The starting design is a 65-residue, three-helix minibinder that lays its first two helices across a mostly hydrophobic patch of its target, an NAD-dependent epimerase/dehydratase family protein from the Bacteroidota/Chlorobiota group. All structures and binding effects here are computed predictions, not measurements.

The target: MTENLKTAIIVGATGLVGSHLLERLIQDARYGKIVLLSRRQHELTSSKIDTVITDFSSDQLLKDSMVGDEVFCCLGTTIKKAGSQENFRKIDLELPLKVAEHAVANKVPGYYLVSSLGASSRAMNFYGKTKGQLEEALKHLNIERLAIFRPSLLLGKRPEYRIGESVATAVMPLLNPFLIGSLKKYRSIHADAVAAAMVNIANSDHAQTIYESDEIQQLI

The starting binder: SEEMEDRKEDLRELAEYFAYLVKEARKLGNGEELKRTIKDIVFRKLSSEEGRNAAYDALDEHAAQ

Helix 1 runs from the target's Y161 past V167 to Y186, while helix 2 covers the target's L174, L175 and F178. Residues numbered up to 65 here are always the binder's, and higher ones the target's. Each candidate is built on, and compared with, the best design so far: the incumbent.

Is predicted binding increased, decreased or unchanged by R12Y/T37W? Greatly decreased. The edits remove a positive charge near the target's K80 and enlarge the side chain facing F178. No reliable complex emerges, and neither edit can be singled out.

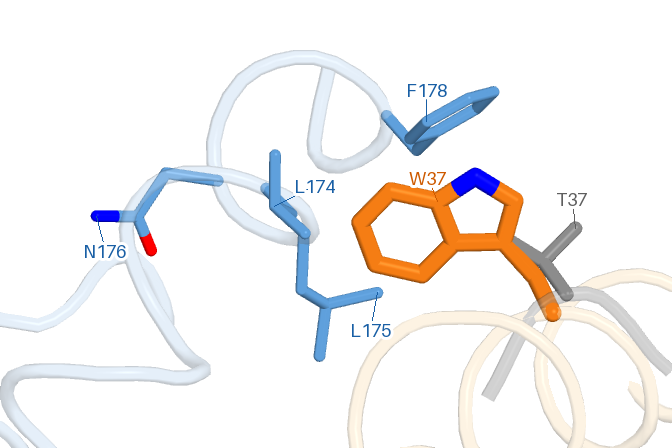
T37W overlaid on the incumbent's pose near target L174, L175 and F178, with the old side chain gray, the new one orange and target residues blue. Dashes in these pictures mark polar contacts in a single prediction; the description keeps to bonds found in a majority of the models.

Suppose D6W/D10R were present: would this be a poorer binder? Yes, far poorer in the prediction, with no dependable placement. Both aspartates rest against the target's Y161, and D10 hydrogen-bonds to the backbone of V167, a job that long, positive arginine may be ill suited to.

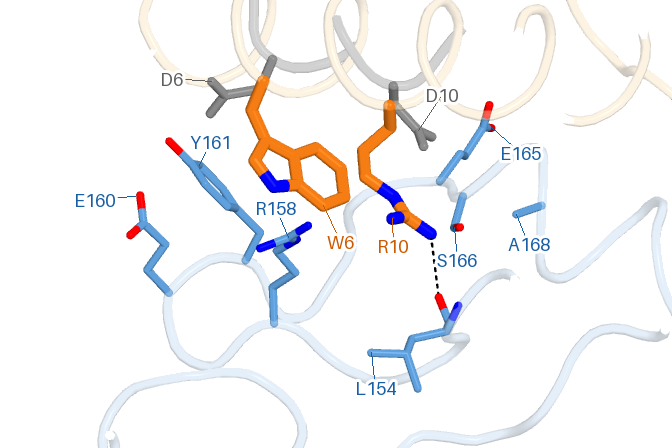
D6W and D10R near target R158, Y161 and S166.

Is L28F expected to keep, gain or lose binding? Likely to lose a great deal. L28 sits against the target's L183, and the candidate has no clear docking position. Phenylalanine is also hydrophobic, so its wider, rigid ring is the likelier problem.

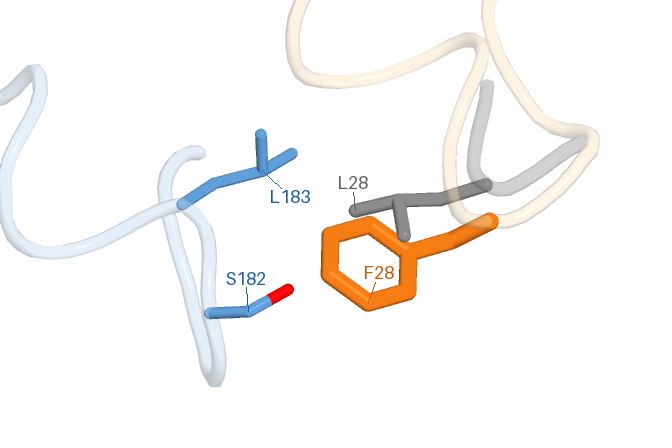
L28F overlaid on the incumbent's pose beside target S182 and L183.

How would D6W/R7Q change the interaction? It is predicted to weaken it sharply, leaving the pose uncertain. D6 lies against the target's Y161, while R7 only grazes V167. Appearing in a second heavy loss makes tryptophan a suspect, though an unproven one.

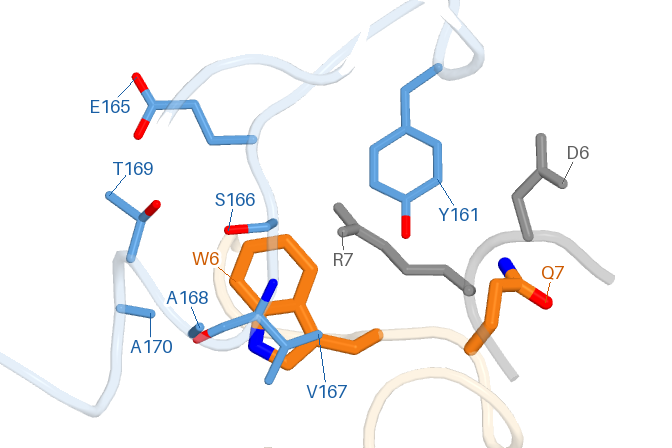
D6W and R7Q overlaid on the incumbent's pose near target Y161, S166 and V167.

Is L34V likely to hurt the interaction? No, it is predicted to help, and this candidate becomes the incumbent. Leucine leans on the target's L179, whereas valine merely brushes L183. The gains come elsewhere: D6 hydrogen-bonds to the backbone of R162, and R7 and D10 meet I163. Perhaps the smaller side chain lets helix 1 settle more closely.

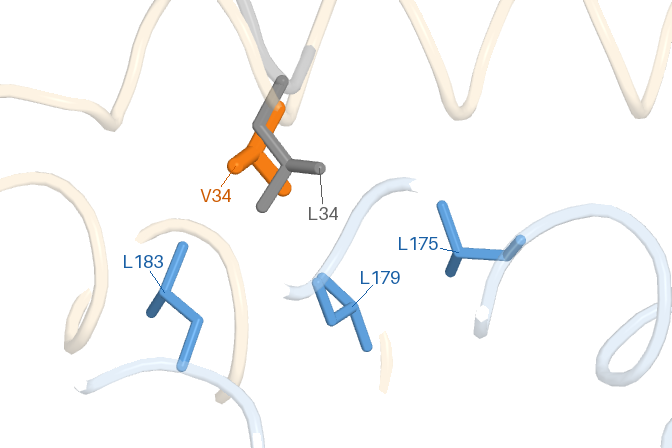
L34V near target L175, L179 and L183.

Does Y17V/E61K sacrifice binding strength? Yes, much of the predicted strength goes, along with any trustworthy pose. Y17 presses on the target's L153 and hydrogen-bonds to the backbone of Y186, and valine has neither its reach nor its hydroxyl. E61, on helix 3, has no consistent target contact, so Y17V seems the likelier cause.

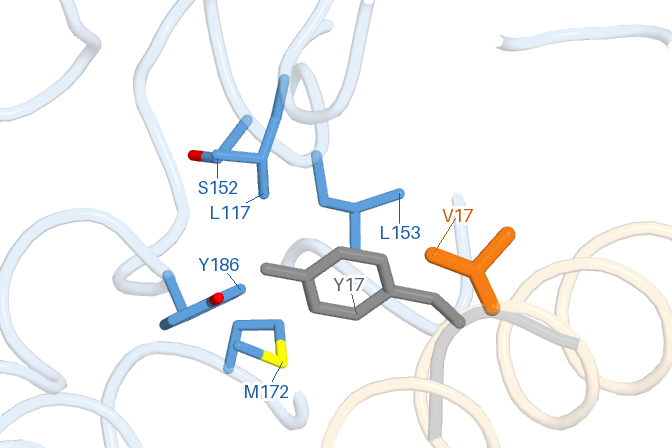
Y17V overlaid on the incumbent's pose among target L117, L153 and Y186.

Does D10E/E24I leave computed binding increased, decreased or unchanged? Decreased by a wide margin, with no well-defined complex. Glutamate keeps D10's charge but may overshoot its hydrogen bond to the V167 backbone, while isoleucine cannot reproduce E24's hydrogen bond to Y186. Either could be responsible.

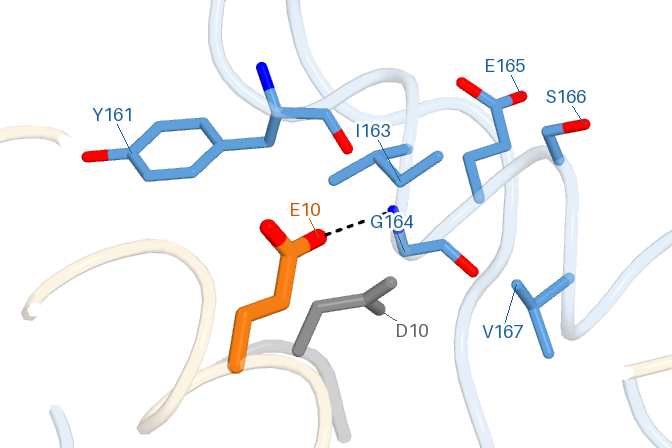
D10E beside target I163, S166 and V167.

With D10G/F18Y present, would the binder be poorer? Yes, it is modelled as much poorer and cannot be placed reliably. Glycine removes the side chain nestled against I163, S166 and V167, and tyrosine adds a polar hydroxyl to a ring resting on greasy L175. Both are plausible costs.

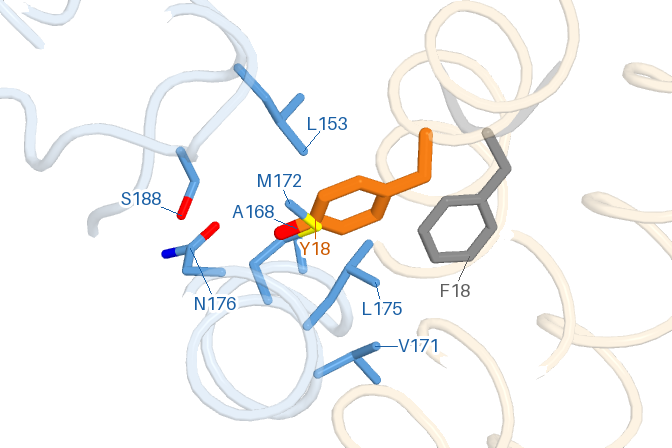
F18Y overlaid on the incumbent's pose near target V171, M172 and L175.

Should we expect R7D/I41V to keep, gain or lose binding? The expectation is a large loss. Aspartate at position 7 keeps the target's I163 but lets go of V167, and position 41 trades L175 for V171 while retaining L174. Although a few contacts appear elsewhere, D6 and D10 lose their hydrogen bonds to the target's backbone, which may matter more.

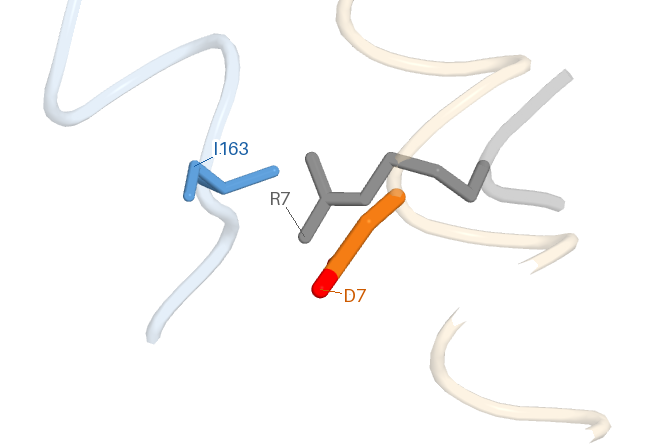
R7D beside target I163, with the incumbent overlaid on the candidate's pose.

What would A25E do to the interaction? It would weaken it severely, according to the prediction, and no convincing pose remains. A25 just reaches the target's L183, so glutamate probably forces bulk and charge into a hydrophobic spot.

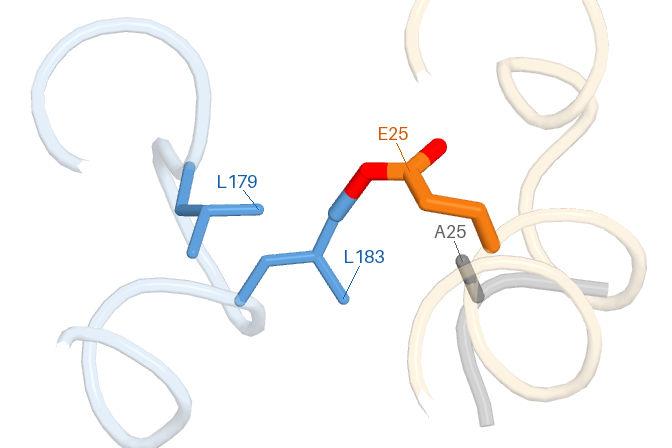
A25E near target L179 and L183.

Would L21I hurt the interaction? Yes, predicted binding is worse. Leucine touches both L179 and Y186, but isoleucine, branched closer to the backbone, keeps only L179. L14 and Y17 pick up M172 while R7 and D10 lose I163, suggesting that a small change of shape reseats helix 1.

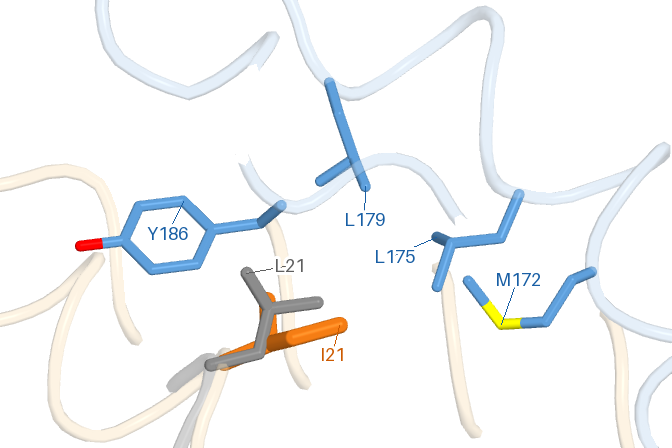
L21I among target M172, L179 and Y186.

Is binding strength sacrificed by I41A/G51L? No, predicted strength improves, and both edits join L34V in the incumbent. Alanine meets V171 in place of isoleucine's L174 and L175, and position 51 on helix 3, previously without a steady contact, now skims I163. The binder shifts: D6 releases Y161 and R162, while D10 gains contact with R162 and a hydrogen bond to the I163 backbone. The smaller alanine may permit this move, but neither edit is tested alone.

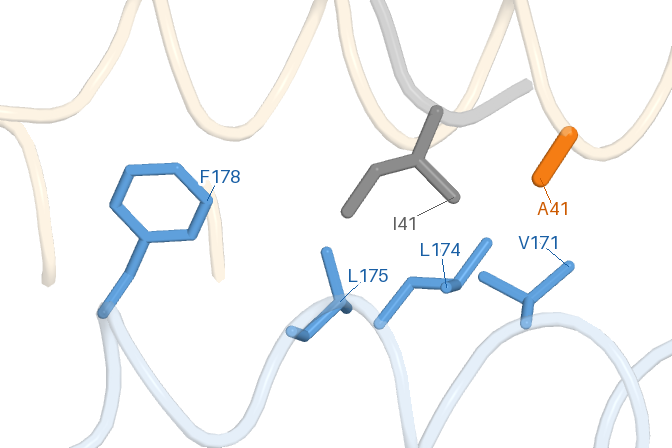
I41A near target V171, L174 and L175.

On this new incumbent, is predicted binding increased, decreased or unchanged by A25E? Again greatly decreased, with no settled complex. A25 still lies at the edge of L183, so the shift apparently makes glutamate no more welcome.

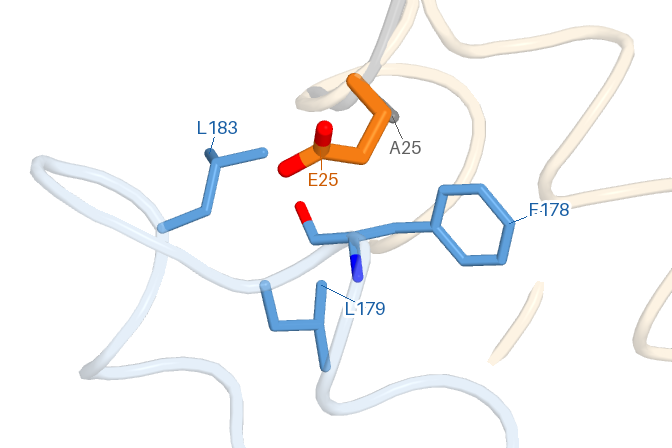
A25E overlaid on the incumbent's pose near target F178, L179 and L183.

Suppose Y20M/N30K were added: would the binder become poorer? No, it is predicted to be better, and both edits are carried forward. Methionine keeps tyrosine's contact with Y186 and adds L117, while neither residue at position 30 steadily touches the target. F18 gains L175 and L21 swaps M172 for L179 and L183, although E24 loses its hydrogen bond to Y186. Flexible methionine may help the hydrophobic faces mesh, but K30 could contribute too.

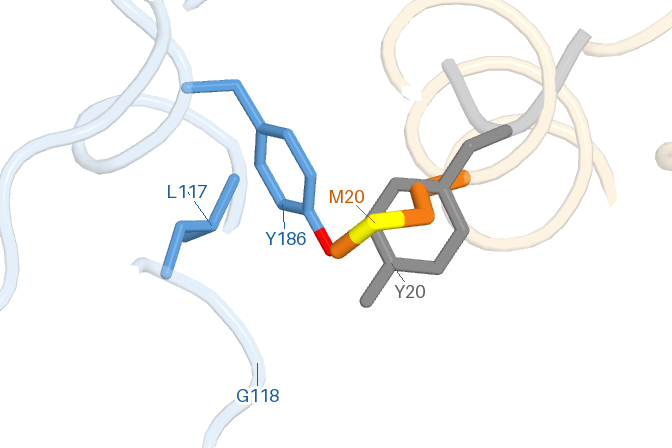
Y20M beside target L117, G118 and Y186.

Is the E24G candidate expected to keep, gain or lose binding? Likely to lose it. Even without its hydrogen bond, glutamate lies against Y186, whereas glycine makes only glancing contact with that ring and L183. L21 also loses L183. Reduced packing is a plausible reason, as is glycine's tendency to loosen helices.

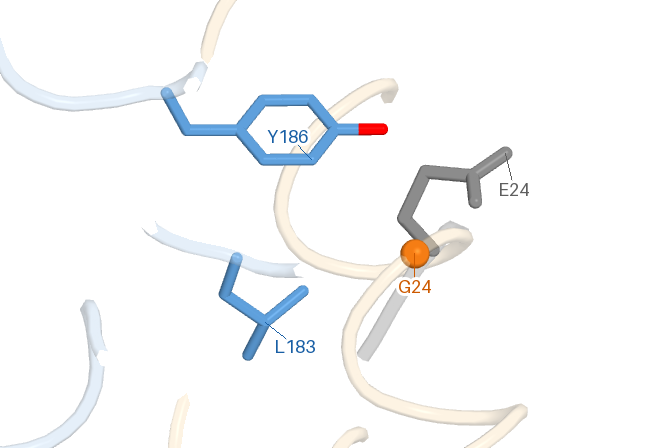
E24G near target L183 and Y186.

How would E33L alter the interaction? It is predicted to make little difference, so the incumbent stays. Glutamate and leucine both rest on the target's F178, and an added contact between Y17 and Y186 brings no clear benefit. This position seems tolerant of either chemistry.

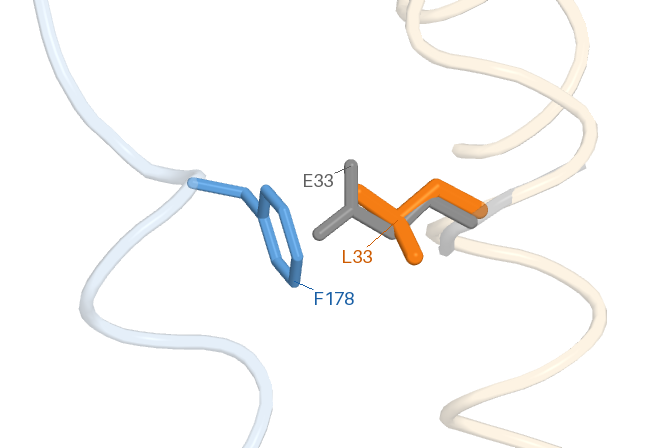
E33L beside target F178.

Is M20G/E24I likely to hurt the interaction? Yes, the predicted damage is large, and the binder finds no reliable seat. Glycine removes the side chain spanning L117 and Y186, and isoleucine replaces another partner of Y186. Disturbing both probably undermines this end of the interface, though their shares cannot be separated.

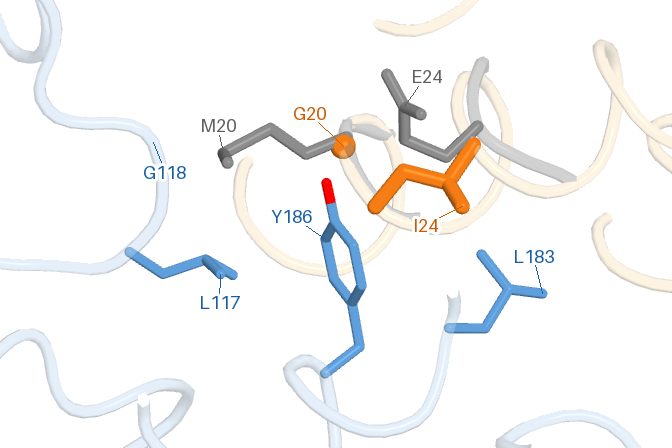
M20G and E24I overlaid on the incumbent's pose near target L117, L183 and Y186.

The best design overall carries Y20M/N30K/L34V/I41A/G51L. It ranks far above the start in predicted binding, and its interface is modelled with confidence.

Its sequence: SEEMEDRKEDLRELAEYFAMLVKEARKLGKGEEVKRTIKDAVFRKLSSEELRNAAYDALDEHAAQ

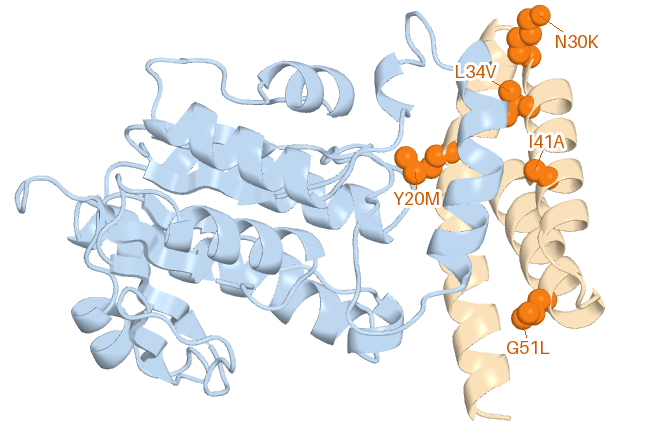
The final complex, with the target pale blue, the binder pale orange and side chains that differ from the start as orange spheres.

The predictions favor a long hydrophobic face with polar anchors toward each end. One anchor is a short, acidic D10, which forms a salt bridge with the target's R162 and hydrogen-bonds to the backbone of I163 and G164. The other is Y17, whose ring meets L117, L153 and M172 while it hydrogen-bonds to the Y186 backbone. Hydrophobic L11, L14 and F18 cover the target from I163 to L175. Around L183 and Y186, leucine is preferred to isoleucine at 21 and to phenylalanine at 28, glutamate beats glycine at 24, and the best design has methionine at 20.

On helix 2, the favored design uses small hydrophobic side chains, valine at 34 against F178 and alanine at 41 against V171, although the evidence at 41, as at 20, comes from paired edits. The predictions argue most directly against glutamate at 25 and phenylalanine at 28. Every candidate that replaces D6, D10 or Y17 also fares badly, but always in the company of another edit.